Biochemist: Let's open on the surface the binder covers. The target is UPF0235 protein DRN01_01030, from Thermoplasmata, and the binder is a 69-residue minibinder. What does it sit on?
Target sequence: MTNVDDSIGESMEGVTLKIHVSTNSKKNLFPAGYDEWRKSIEIHVTQPPQDNKANKEIIQIISNFFNTKTENVKIISGKSSREKRIMVLSMSKKEVIDKLRGAFDELQ
Starting binder sequence: NEQQRLEDLLDLLDDAQNYVREGEYFLIGLSAAIKSGSPEIFEKAREARQEFIEAGERVVARARSIAAQ

Structure prediction before any mutation:
Amino acid sequence: MTNVDDSIGESMEGVTLKIHVSTNSKKNLFPAGYDEWRKSIEIHVTQPPQDNKANKEIIQIISNFFNTKTENVKIISGKSSREKRIMVLSMSKKEVIDKLRGAFDELQ
Amino acid sequence: NEQQRLEDLLDLLDDAQNYVREGEYFLIGLSAAIKSGSPEIFEKAREARQEFIEAGERVVARARSIAAQ
């Protein structure tokens, strides 16, 4: 079993994700890998992590991945940090883990 | 205005919490690097150190920005 479960929390509203942002990438990618050190899901963005533009890009990327609307994806901590916590509303932990594991399998 | 100042203070608290978290990652990583002697683990600790420094700089910068208002 992968350790991706360690990056995912459950709440009554949905799930939380721990992500770590790698900037100045050639293209956007999520998930881009898993950081065992931080227990965080990696995301690649073309913008730096500081600025509303990067945060909006992160929200768009994650909402597209989970096939949900952007208003269902919120940055709940780390607005100015590469280490962020994201809330994804109205999804179960199982749905999130299954989708992430499917995507990690495709990275090979 | 007062609502903007409250939001700025909440952002400062968020920055501070992340600063503490980054320090923890660095200290755990440095301890692991010293115990192992591994160049690869030292490189990860160096990266964590840089993120820890940046997080602290953000706290100070935001605090100074709020104080200048």

Structural biologist: Two binder helices lie across a strand-and-loop face of the target. One end of that face has an exposed aromatic, target Trp37, beside Arg38. The other end is a polar, basic stretch from Ser77 through Lys79 to Arg82, with Glu83 next to it. Binder Asp11, Asp14, Asn18, Glu22 and Tyr25 reach it from helix 1, and Ile41, Lys44, Glu51, Glu54, Arg58 and Arg62 from helix 2. The structures are computed, and so are the verdicts we discuss: they come from predicted interface scores, not measured affinities.

Biochemist: Start with L30I, on helix 1. How do you rate it as a change to the binder's binding?

Structural biologist: Leu30 has no steady contact with the target in the starting design, our first template. The mutation is most likely neutral, so the template stays. Ile30 makes no steady contact either, and swapping one aliphatic side chain for another of the same size probably changes little here.

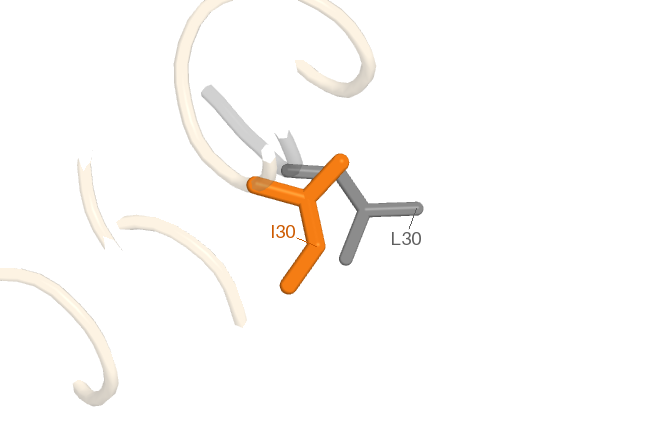
Close-up of L30I, with the old side chain gray and the new one orange; no target residue, which would be blue, is close enough to be drawn. Throughout, dashed lines are the polar contacts of just the one model drawn; the text follows the consensus of the predictions, so the two can differ.

Biochemist: Next, D11L with D14Y. Are they expected to enhance affinity or reduce it?

Structural biologist: In the template, Asp11 forms a salt bridge with target Lys79. Asp14 packs against Ser77, and its side chain hydrogen-bonds to the backbone of Gly78 and Lys79. The pair is expected to reduce affinity, by a large margin, and the template stays. The variant's pose is too uncertain to read new contacts. Losing two acids beside a lysine is a likely reason, though the two mutations can't be separated.

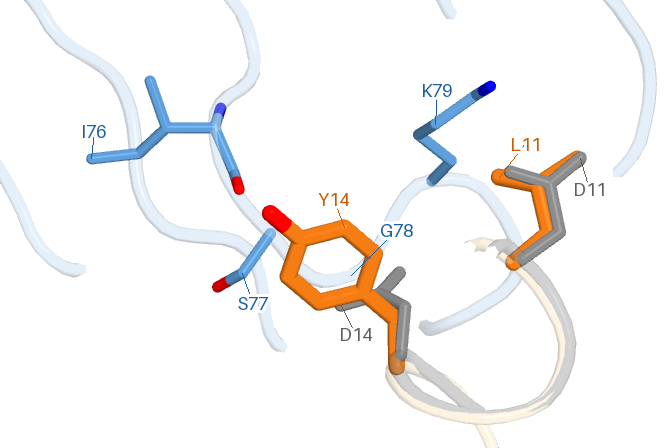
Close-up of D11L and D14Y, the variant laid onto the earlier design's pose, near target Ile76, Ser77, Gly78 and Lys79.

Biochemist: Y25W and R62H come together. Is binding better afterwards, or not?

Structural biologist: Tyr25 packs on target Arg38 and Glu83, and Arg62, on helix 2, hydrogen-bonds to Ser80. Binding is predicted to be worse, so the template is unchanged. The model doesn't settle on a reliable placement, so the new contacts are unknown. Histidine is shorter than arginine and may not reach Ser80, but Trp25 could equally be at fault.

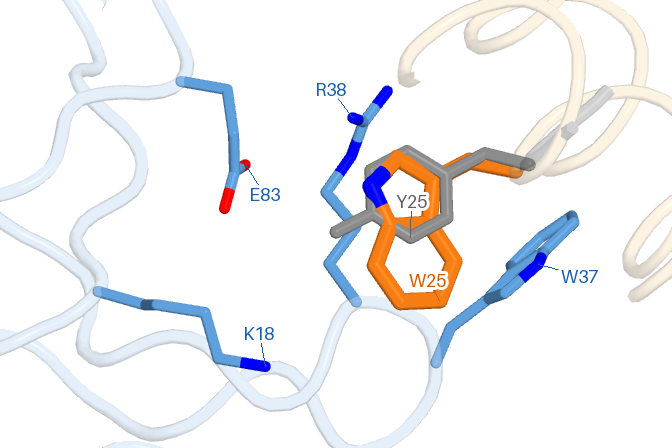
Close-up of Y25W, near target Lys18, Trp37, Arg38 and Glu83.

Biochemist: V20P puts a proline in the middle of helix 1. Could it give the binder a tighter hold?

Structural biologist: Val20 has no steady contact with the target. Yes, a tighter hold is predicted, and this variant becomes the template. Pro20 doesn't touch the target either, and Asn18 even loses its packing on Ser81. The contacts don't explain the gain.

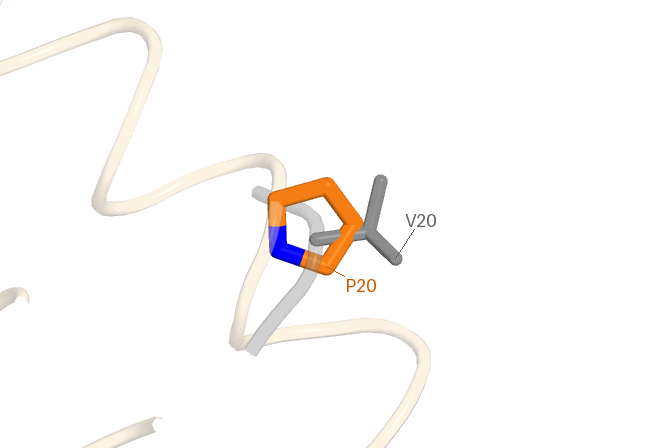
Close-up of V20P; no target residue is close enough to be drawn.

Biochemist: On helix 2, how do you rate I41F plus E51A?

Structural biologist: Ile41 packs on target Trp37. Glu51 does more: a hydrogen bond to His20, a salt bridge with Arg38, and packing on His20 and Arg82. The pair is most likely harmful, and the template holds. No trustworthy pose comes out. Alanine can't replace glutamate's charge between two arginines, which probably contributes, but I41F is not cleared.

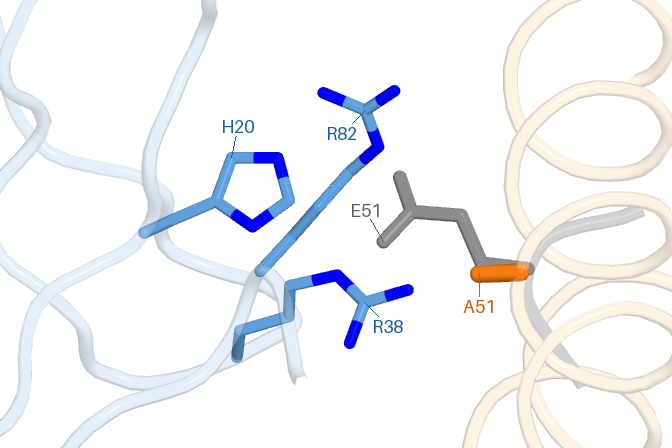
Close-up of E51A, near target His20, Arg38 and Arg82.

Biochemist: And K44V with A45Y, enhancing or reducing?

Structural biologist: Lys44 packs on Trp37, while Ala45 only grazes it. The pair is expected to be strongly reducing, so the template stays. The predicted pose is unreliable. Tyrosine is much bulkier than alanine and may crowd the helix against Trp37, but the loss of Lys44 is mixed in.

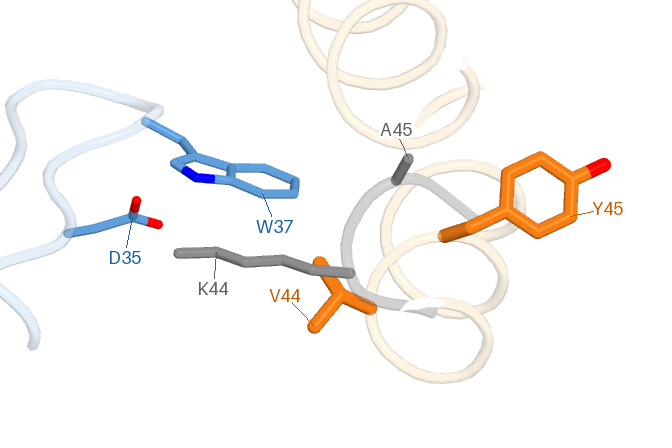
Close-up of K44V and A45Y, near target Asp35 and Trp37.

Biochemist: D15G and E51Y: is binding better, or not?

Structural biologist: Asp15 makes only slight contact with Ser80. Glu51 still holds His20, Arg38 and Arg82. Binding is predicted to be much worse, and the template is kept. Again the model can't place the variant with confidence. Tyrosine carries no negative charge for the arginines, a plausible cause, though D15G came along too.

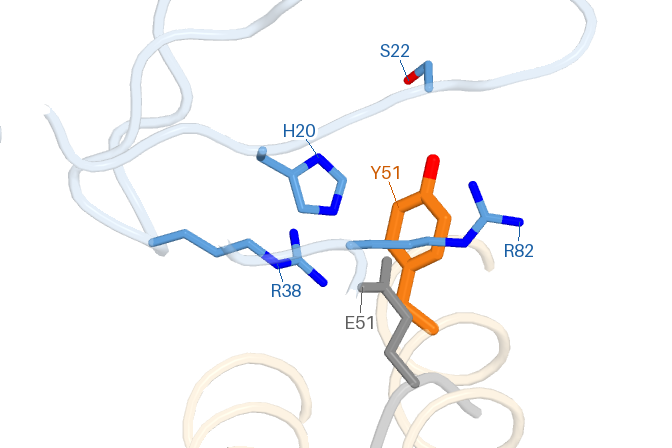
Close-up of E51Y, near target His20, Ser22, Arg38 and Arg82.

Biochemist: Now four at once: Y25T, I28G, L30I and I41L. Could they tighten the hold?

Structural biologist: Tyr25 packs on Arg38 and Glu83 and hydrogen-bonds to Lys18. Ile28 and Ile41 both pack on Trp37, and Leu30 touches nothing steadily. Yes, a tighter hold is predicted, and this is the new template. Thr25 keeps only Arg38, Gly28 and Ile30 just brush Trp37, and Leu41 has no steady contact. Elsewhere, Lys44 gains a salt bridge with Asp35, Ala48 packs on Trp37, and Glu22 hydrogen-bonds to Ser81. Perhaps the smaller side chains let the helices settle differently, but no single mutation can be credited.

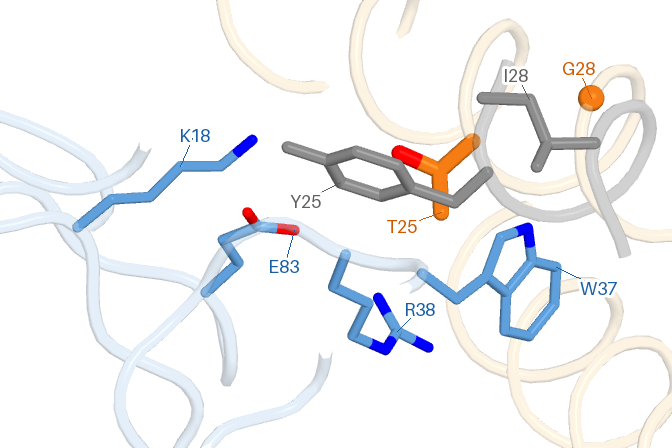
Close-up of Y25T and I28G, near target Lys18, Trp37, Arg38 and Glu83.

Biochemist: Another four: D11E, P20F, A45E and R58K. How do they rate?

Structural biologist: Asp11 has its salt bridge with Lys79, Pro20 touches nothing, and Ala45 grazes Trp37. Arg58 packs on Ser80 and hydrogen-bonds to its backbone. Together they are most likely very harmful, so the template stands. Glu11 loses Lys79, and Lys58 keeps the hydrogen bond but not the packing. Glu45 does pack on Trp37, and there are new hydrogen bonds elsewhere, so new contacts don't guarantee a better score. The lost salt bridge is one likely factor among four mutations.

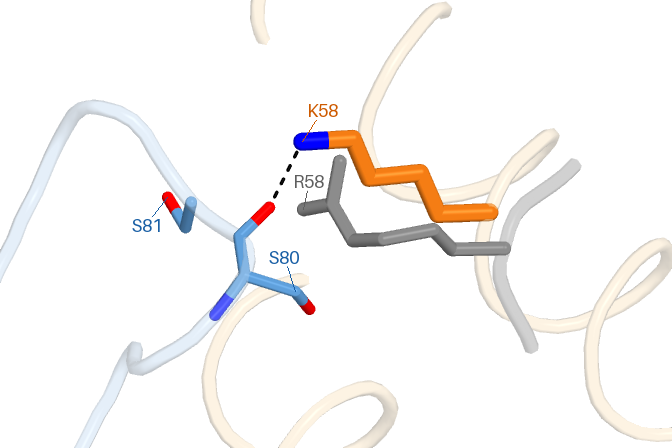
Close-up of R58K, near target Ser80 and Ser81.

Biochemist: D11R, E47K, A48E and E51D. Enhancing or reducing?

Structural biologist: Asp11 pairs with Lys79, Glu47 lightly touches His20 and Arg38, Ala48 packs on Trp37, and Glu51 bridges Arg38 and Arg82 as well as bonding to His20. The set is expected to reduce affinity severely, and the template remains. The new pose can't be trusted. Arg11 and Lys47 put positive charge near a basic surface, so repulsion is a reasonable guess, with the four effects unresolved.

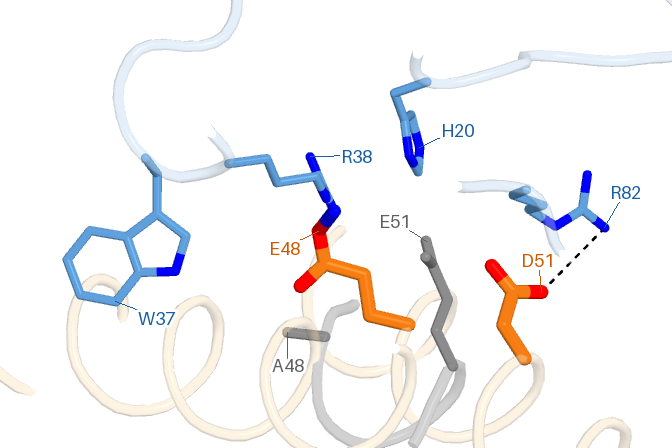
Close-up of A48E and E51D, near target His20, Trp37, Arg38 and Arg82.

Biochemist: R62T comes alone. Better, or not?

Structural biologist: Arg62 hydrogen-bonds to Ser80. It's not better: binding is predicted to be worse, and the template is unchanged. Thr62 has no steady contact, probably because it is too short to reach the serine. Since nothing else changed, this loss belongs to position 62.

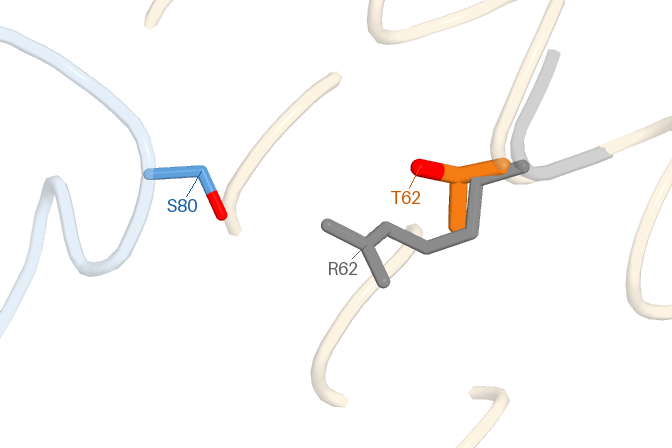
Close-up of R62T, near target Ser80.

Biochemist: E2Q and S31P both sit on helix 1. Could they tighten the hold?

Structural biologist: Neither Glu2 nor Ser31 steadily touches the target. Yes, a much tighter hold is predicted, and the pair enters the template. Gln2 and Pro31 make no steady contact themselves. Nearby, though, Thr25 gains a hydrogen bond from its backbone to Trp37, and Ile30 and Ala33 now pack on that tryptophan. Pro31 is close enough in sequence to have shifted them, but that is only an inference.

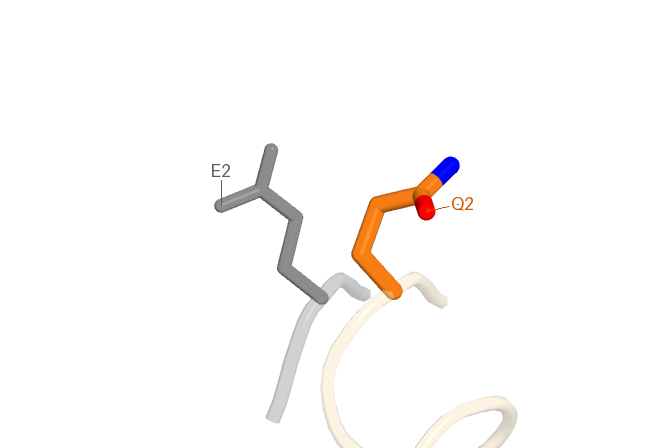
Close-up of E2Q; no target residue is close enough to be drawn.

Biochemist: T25Y and I30L put back two starting residues. How do you rate them now?

Structural biologist: Thr25 packs on Arg38 and its backbone bonds to Trp37; Ile30 packs on Trp37. The pair is most likely harmful, so the template stays. Tyr25 keeps those contacts and adds packing and a hydrogen bond to Glu83, yet Leu30 only skims Trp37. Weaker packing on the tryptophan may outweigh the gain.

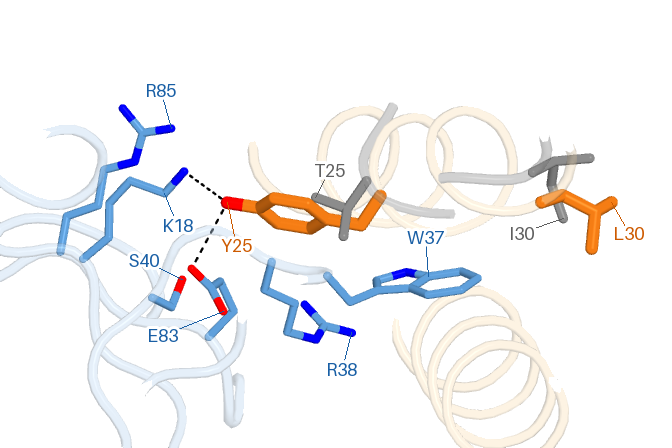
Close-up of T25Y and I30L, near target Lys18, Trp37, Arg38, Ser40, Glu83 and Arg85.

Biochemist: T25Y again, this time with D11E. Enhancing or reducing?

Structural biologist: Asp11 still pairs with Lys79, and Thr25 is as before. The pair is expected to be strongly reducing, and the template holds. Tyr25 gains Glu83 once more, but Glu11 loses Lys79 and Ile30 comes off Trp37. Losing the salt bridge is a likely part of it; glutamate has the right charge but a longer side chain.

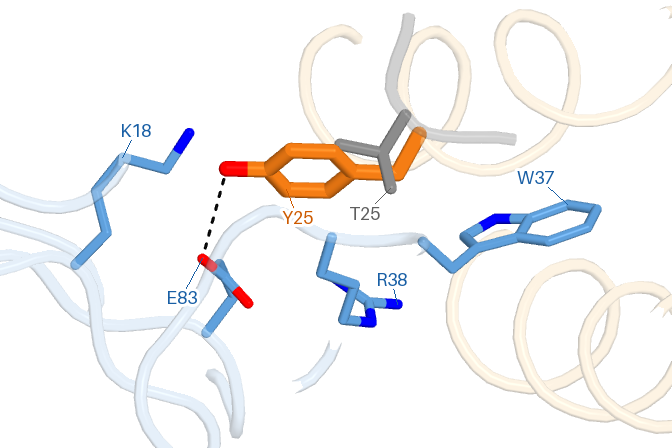
Close-up of T25Y, near target Lys18, Trp37, Arg38 and Glu83.

Biochemist: T25M, G29M, A48W and R62Y: is binding better, or not?

Structural biologist: Thr25 holds Arg38 and Trp37, Gly29 grazes Trp37, Ala48 packs on it, and Arg62 bonds to Ser80. Binding is predicted to be far worse, so the template is retained. No dependable pose emerges. Three of the four replacements are much larger than what they replace, so crowding is plausible.

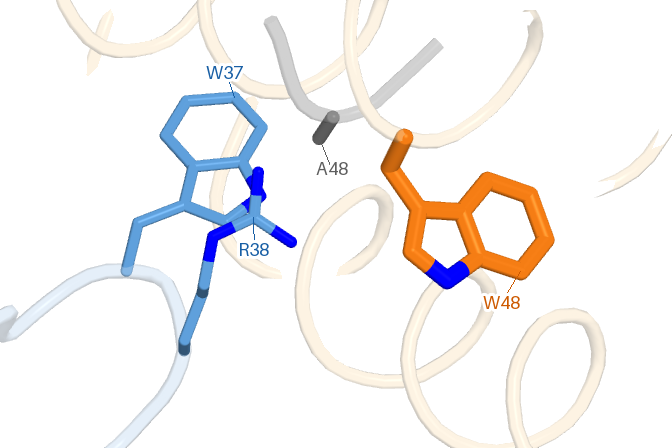
Close-up of A48W, the variant laid onto the earlier design's pose, near target Trp37 and Arg38.

Biochemist: And N18E with A45F. Could they give a tighter hold?

Structural biologist: Asn18 hydrogen-bonds to Ser81, and Ala45 packs on Trp37. No, a looser hold is predicted, and the template stays. Glu18 swaps Ser81 for hydrogen bonds to Ser77 and the backbone of Gly78, and Phe45 still packs on Trp37. But Ile30 loses Trp37, and binder Glu22 now sits near target Glu83, where like charges would repel. Either could matter.

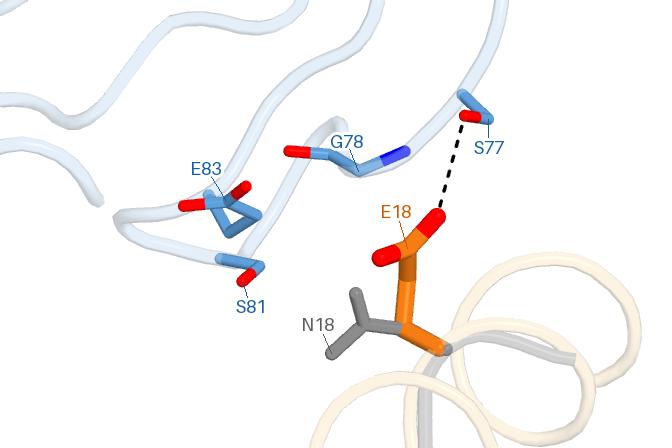
Close-up of N18E, near target Ser77, Gly78, Ser81 and Glu83.

Biochemist: So which design stands at the end?

Structural biologist: The template that gained E2Q and S31P, which also carries V20P, Y25T, I28G, L30I and I41L. It is predicted to bind far better than the start, with a confident modelled interface.
Final binder sequence: NQQQRLEDLLDLLDDAQNYPREGETFLGGIPAAIKSGSPELFEKAREARQEFIEAGERVVARARSIAAQ

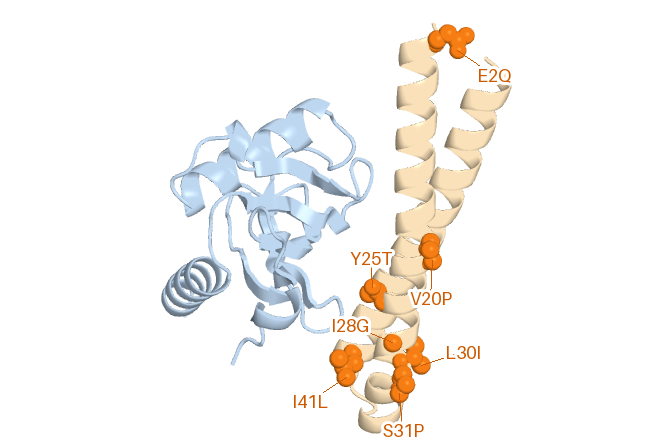
The whole final complex, with the target pale blue, the binder pale orange, and the side chains that differ from the start shown as orange spheres.

Biochemist: What does this target want from a binder, then?

Structural biologist: The predictions favor acids facing its basic residues. Keep Asp11 for Lys79: leucine, glutamate and arginine there all appear in strongly losing sets. Keep Glu51 for His20, Arg38 and Arg82, since alanine, tyrosine and even aspartate appear only in losing sets. Asp14 looks valuable too, though it was tested only alongside D11L.

Around Trp37, they favor small or aliphatic side chains: Ile30, Ala33, Leu41, Ala45 and Ala48. Larger or charged residues at 45 and 48 always come with a loss, never in isolation. Lys44 adds a salt bridge with Asp35. At 25, threonine sits in the best design, and tyrosine's extra contacts with Glu83 don't rescue the variants that restore it.

At the serine end, keep a long, polar Arg62; the threonine swap alone is enough to weaken predicted binding. Avoid adding positive charge opposite the lysine and arginines, or bulk against the tryptophan. And don't judge by contacts alone: V20P helps in the predictions without touching the target.